The target was UPF0146 protein Mhar_2377, from Archaea.

Target sequence: MPPIRGGEDLARFILARYSGKVVEVGIGAAPEVALLLVPQREVVATDKVGRALGGMAIVGDDIFSPSLDLYRGASLIYSIRPPLEIQLAMGRLAKKVGAEVMVRPLGDEIASIPGFRRTLVNSGEAWFYLFTPSPGGSAPSPPP

Starting binder sequence: NYKKEVKEEFKKIHKKIEELMIIAKETGNRPLLKFAIRQYRWAKFYKKKGMLEELKVIMKNLNKVAKFIKEQMQ

Modelled complex:
């Protein structure tokens, strides 16, 4: 897949908001955002099959039966263009470890994740959804 | 000559890595230092195996990182 538009701005947003460990889920062959993060954060890049990509270690992990140690201590779990089932699995994992979730979807395919408030963010050329913990699990209706 | 191209690409990579390590030390950026060391280890591996295209990818990535880091320092 081609690089997303606004990958540098996505990286800047992550660096501005998160000071701790960051995990990318389903990195595939598109390491452009993680590449910009690894020189400034502890980054764990995961996919279902582990490998080296451009001098970056990609850890093999099944998000539906994850190795929790990979995600423990993460401030953010993020994914670029994940299918809905991956987004939901990310949410379950983020609840366990106390992380936020970020999704830059393919088109309009975006989940509602129980226990999280979903916010559309535009930052420079980047756009994505940020999922932050919400007591009760639903966003209030917007006011008139 | 392919062997010569591999050696020349590695020399470019080594110089860029030294630049990044200087920046990392000057700014106390330990993740950048770790990144540079990791790239050097992979570059040595690719040089030993004669993998020119992989070396070119490392060089491209180093240039992207260097540009991004310098822009953050402004």
């Amino acid at each position: 897949m081609p690089p997303i538009r606004g990958g540098e701005d996505l990286a800047r947003f992550i660096l501005a908001r998160y000071s701790g460990k960051v995990v990318e889920v389903g990195i595939g062959a598109a390491p452009e955002v993680a590449l910009l993060l690894v020189p400034q954060r502890e980054v764990v890049a995961t996919d279902k099959v582990g490998r080296a990509l451009g001098g970056m270690a990609i850890v093999g992990d099944d998000i539906f039966s994850p190795s929790l140690d990979l995600y423990r201590g993460a401030s953010l779990i993020y994914s670029i263009r994940p299918p809905l089932e991956i987004q939901l699995a990310m949410g379950r994992l983020a609840k366990k470890v106390g992380a936020e979730v970020m999704v830059r979807p393919l088109g309009d395919e975006i989940a509602s994740i129980p226990g999280f408030r979903r916010t559309l963010v535009n930052s420079g050329e980047a756009w994505f959804y940020l999922f932050t913990p919400s007591p009760g699990g639903s966003a209030p209706s917007p006011p008139p | 000559n392919y062997k010569k191209e591999v050696k020349e690409e590695f020399k470019k990579i080594h110089k860029k890595i030294e630049e990044l390590m200087i920046i990392a030390k000057e700014t106390g950026n330990r993740p950048l230092l770790k990144f540079a060391i990791r790239q050097y280890r992979w570059a040595k591996f690719y040089k030993k195996k004669g993998m020119l295209e992989e070396l070119k990818v490392i060089m491209k990535n180093l240039n992207k990182v260097a540009k991004f880091i310098k822009e953050q320092m402004q």

Nothing was measured experimentally: all structures and binding effects were computed predictions.

The first candidate carried the binder mutations F35V, V65A and E71H, and was a far poorer predicted binder than the starting design, which remained the parent sequence. F35 on helix 2 and V65 on helix 3 had both rested against target L35 and P39, while E71 had formed a salt bridge with target R12. No reliable binding pose emerged. Shrinking two hydrophobic side chains may have hollowed out the interface, although the mutations were not separated.

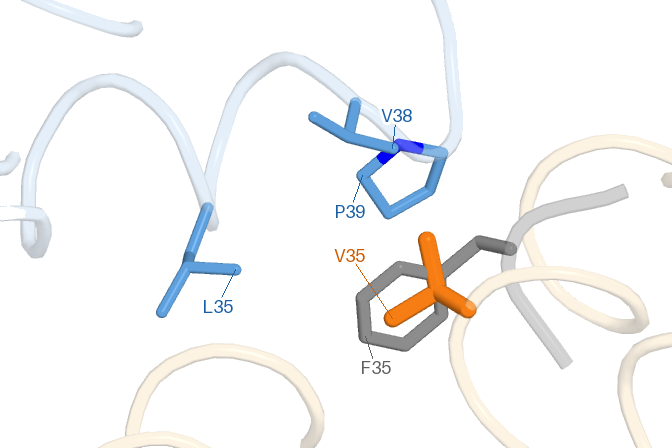
F35V is shown with the old side chain in gray, the new one in orange, and target L35, V38 and P39 in blue. Throughout, dashed lines are the polar contacts of just the one model drawn; the description keeps to bonds found in a majority of the models.

With N29H, V65I and F68Y, predicted binding was greatly reduced. The binder's loop residue N29 had hydrogen-bonded to the backbone of target P39, and F68 on helix 3 had lain among target E8, R12, L15 and L36. The complex could not be modelled with confidence, so a broken hydrogen bond, a crowded isoleucine and a poorly accommodated hydroxyl all remained possible causes.

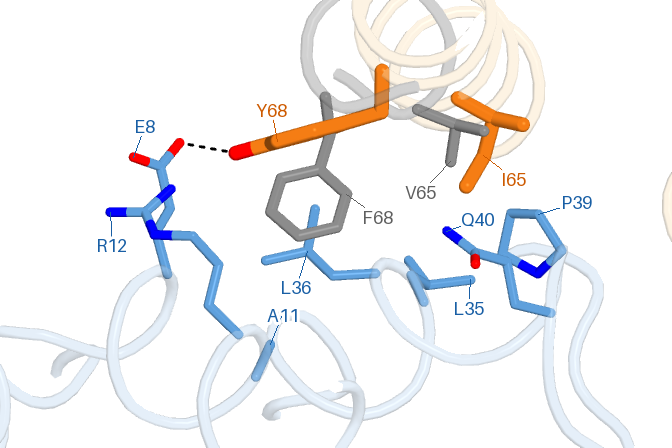
F68Y and V65I are shown with target E8, R12, L35, L36 and P39.

A candidate combining W42Y, K64L and E71S scored above the parent sequence and replaced it. On helix 3, K64 had contacted only target L35, whereas leucine also reached E32 and L36, plausibly a better match for this largely nonpolar patch. Binder Y42 kept the tryptophan's contacts with target A52 and G55. S71 gave up the salt bridge to target R12 but removed a negative charge near target E8. Elsewhere, binder Y46 gained a hydrogen bond to the target backbone at G54, while binder L32 and R38 lost theirs at P39 and G55. No single mutation could be credited.

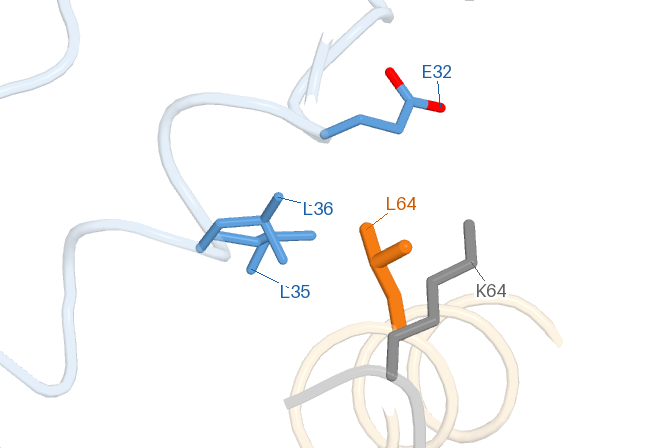
K64L is shown beside target E32, L35 and L36.

Y46Q alone weakened predicted binding. The tyrosine on helix 2 had covered target G54 and hydrogen-bonded to its backbone, whereas glutamine made no lasting contact. Glycine leaves its backbone accessible, and a long, flat side chain with a polar tip probably suited that surface better.

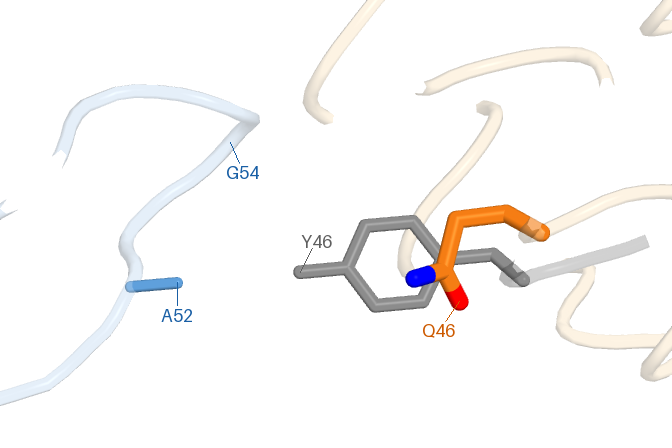
Y46Q is shown near target A52 and G54.

Together, Y46A, V65L and F68Y scored far below the parent sequence. Alanine removed the ring and hydroxyl that had engaged target G54, and the other mutations altered helix 3 where it had met target L35 and L36. Without a dependable pose, the loss could not be divided among them.

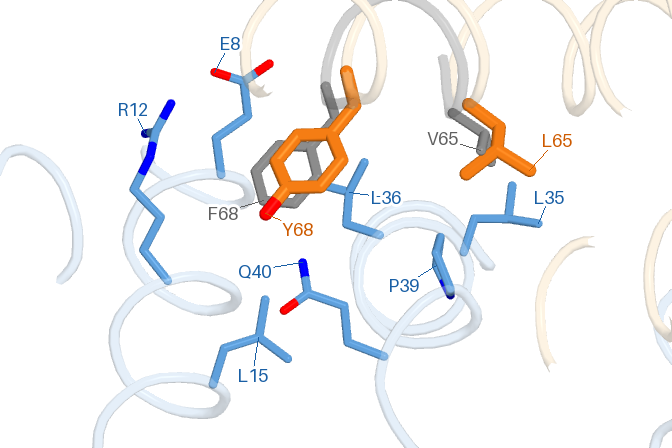
F68Y and V65L are shown with target E8, R12, L15, L35 and L36.

F35Y, K60R and Q72I produced a much poorer predicted binder. Tyrosine at binder position 35 retained target V38 but lost target L35, perhaps because a hydroxyl fitted badly on that hydrophobic surface. On helix 3, I72 could not keep the glutamine's hydrogen bond to target Q40, and R60 found no stable partner.

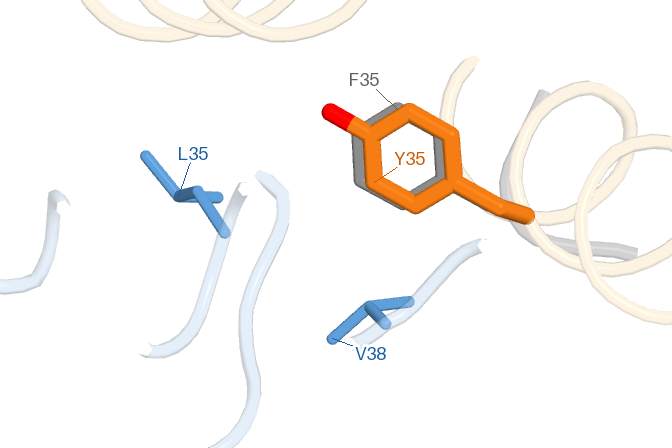
F35Y is shown against target L35 and V38.

Predicted binding was much weaker with F35E, V57L and F68Y. Glutamate put a charge where phenylalanine had covered target L35 and V38, which was probably costly, and leucine enlarged a side chain that had touched target G54. No trustworthy pose was available to check either effect, or that of the tyrosine.

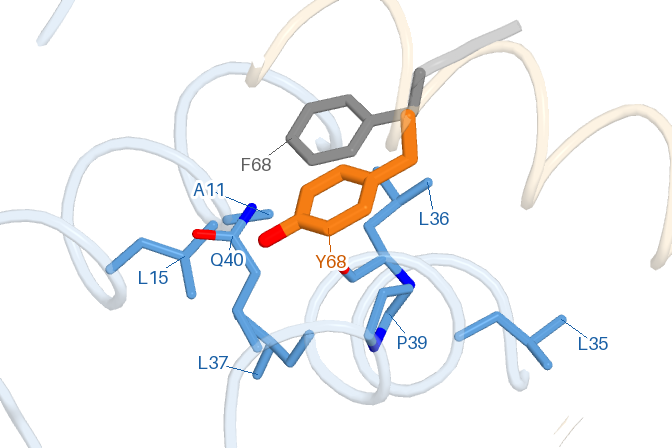
F68Y, overlaid on the parent sequence's pose, is shown with target A11, L15, L35 and L36.

K67R left predicted binding essentially unchanged and was not kept. The lysine on helix 3 had only grazed target E8, and arginine made no persistent contact, consistent with a peripheral position.

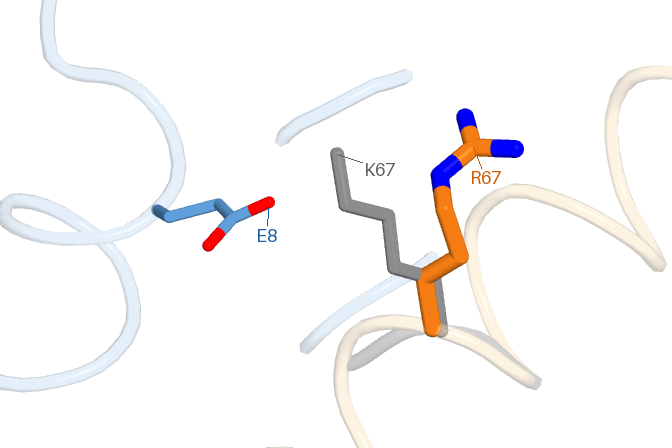
K67R is shown near target E8.

The candidate with P31F, I58L and N61V scored below the parent sequence. Phenylalanine near the start of helix 2 extended the proline's contact with target P39 to Q40, R41 and E42, and V61 still met target L35. However, binder positions 46 and 58 both lost target G54, and binder F35 lost target L35. Those losses may have outweighed the wider loop contact.

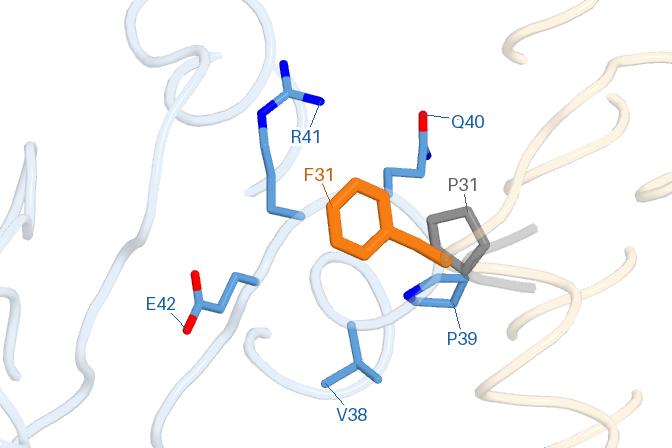
P31F is shown along target V38 to E42.

F35W, Y42L and L64K sharply reduced predicted binding. The tryptophan lay against target V38 and P39 but no longer L35. Binder L42 only brushed target G55, and the restored lysine scarcely reached target L35 and L36. Poorer packing on both the target helix and the glycine loop was a likely explanation.

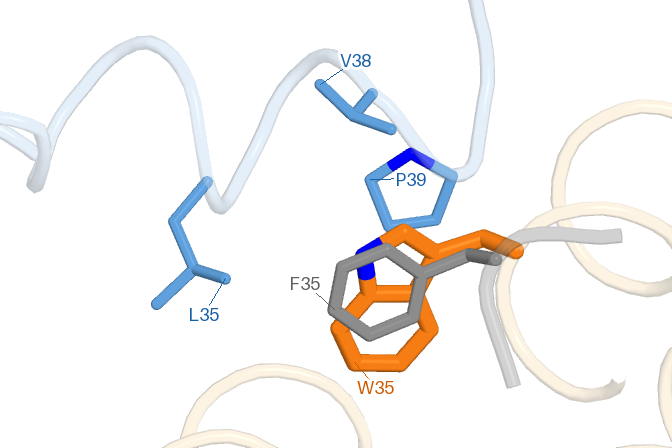
F35W is shown with target L35, V38 and P39.

On its own, K60E gave a poorer predicted binder. The lysine on helix 3 had made only marginal contact with target E32, and glutamate held none. Direct contacts explained little, though reversing the charge near an acidic residue may have introduced repulsion.

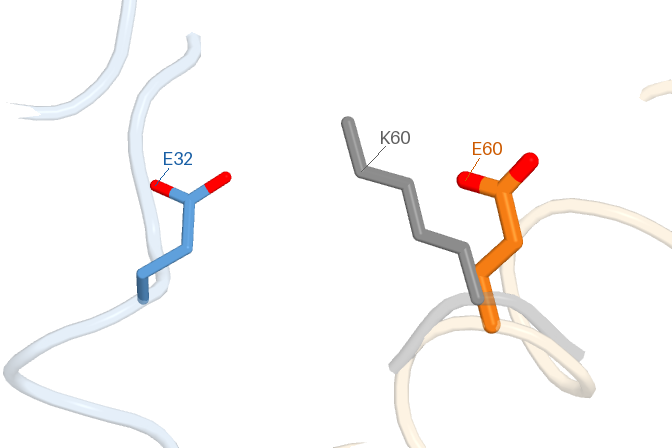
K60E is shown near target E32.

With L32I, Q39E and I58V, predicted binding was weaker. Binder L32 had sat against target P39, which isoleucine hardly reached. E39 preserved the hydrogen bond to the backbone of target G55, and V58 stayed on target G54. Looser packing or the added charge may have been responsible, but the contacts were inconclusive, since new ones also appeared, including a salt bridge from binder K60 to target E32.

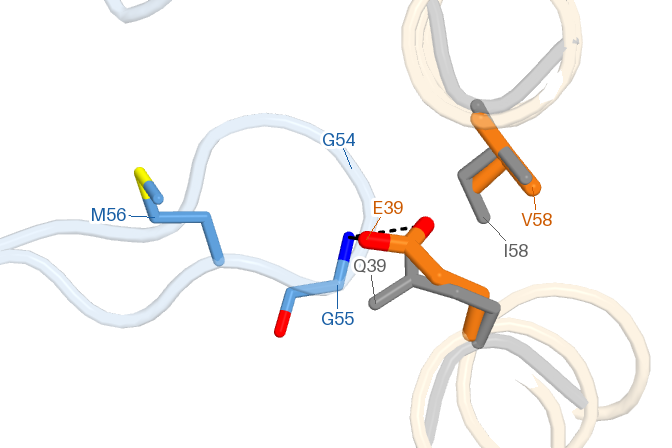
Q39E and I58V are shown with target G54, G55 and M56.

A candidate bearing L32V, F35S and L64I scored far below the parent sequence. The original side chains had together covered target E32, L35, L36, V38 and P39. Trimming two and changing the branching of the third probably eroded that hydrophobic contact, but the binder could not be placed reliably.

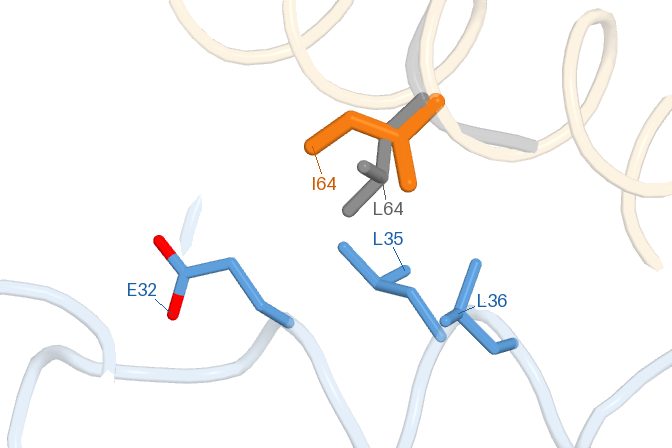
L64I, overlaid on the parent sequence's pose, is shown with target E32, L35 and L36.

P31R greatly improved predicted binding and was carried into the parent sequence. Where proline had touched only target P39, arginine ran along P39, Q40, R41 and E42. Its length probably helped, and its charge may have complemented target E42, although no salt bridge was seen. Phenylalanine had reached the same residues in a poorer candidate, so either reach alone was insufficient or the accompanying mutations had masked its benefit.

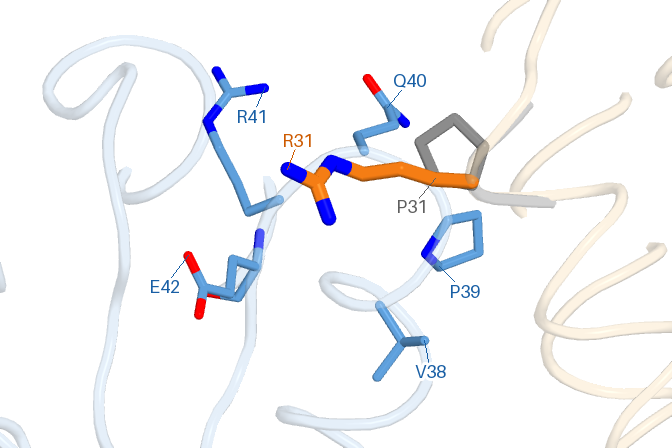
P31R is shown along target V38 to E42.

Y2H scored about level with the parent sequence and was not adopted. Neither side chain at this helix 1 position engaged the target consistently.

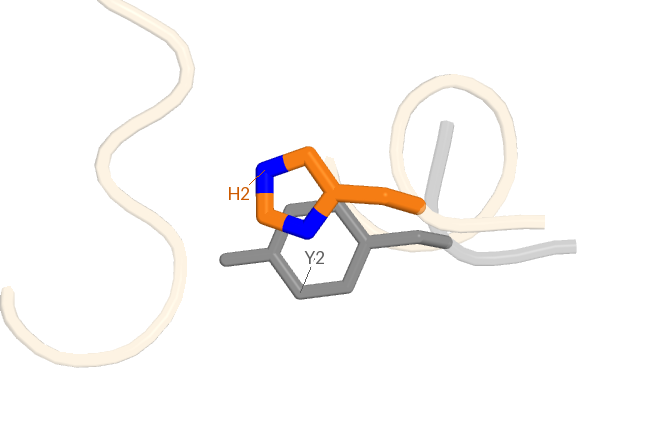
Y2H is shown with no target residue close enough to draw.

After Q72M, predicted binding was about the same, and the parent sequence was retained. The glutamine near the end of helix 3 had skimmed target R12, L15 and Q40. Methionine settled against Q40 with no evident benefit.

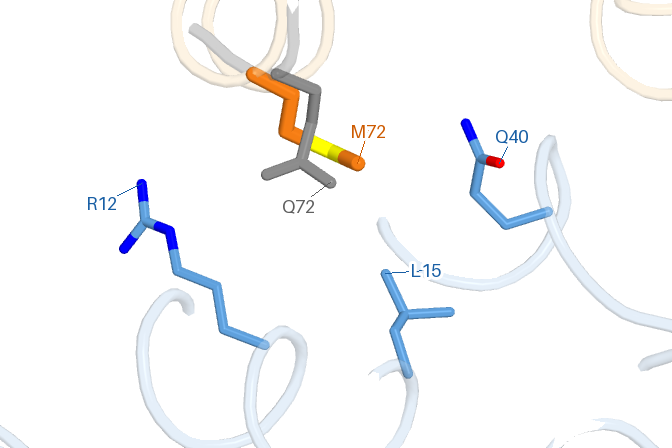
Q72M is shown with target R12, L15 and Q40.

The best design carried P31R, W42Y, K64L and E71S. It was a far better predicted binder than the start, with a confidently modelled interface.

Final binder sequence: NYKKEVKEEFKKIHKKIEELMIIAKETGNRRLLKFAIRQYRYAKFYKKKGMLEELKVIMKNLNLVAKFIKSQMQ

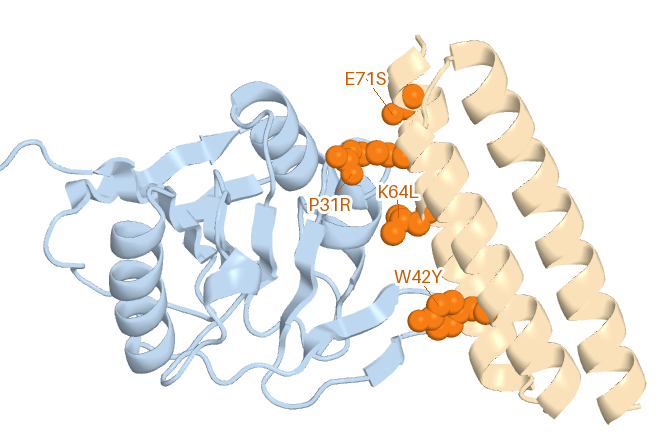
The final complex is shown with the target in pale blue, the binder in pale orange and the mutated side chains as orange spheres.

The predictions favored a hydrophobic center, with binder F35, L64 and V65 around target L35, supported by N61, and binder F68 against target L15 and L36. At the target's P39 to E42 loop, they favored arginine at binder position 31, the only gain traced to a single mutation, alongside a backbone hydrogen bond from N29 and packing from L32 and I69. At target G54 and G55, they favored flat rings and hydrogen-bond partners for the backbone, supplied by binder Y42, Y46 and Q39, with V57 and I58 adding nonpolar contact.

The clearest mutations to avoid were Y46Q and K60E, each of which reduced predicted binding alone. Every candidate that replaced F35 or introduced F68Y scored far lower, though always with other mutations present, so the predictions favored keeping both phenylalanines without isolating either one's contribution.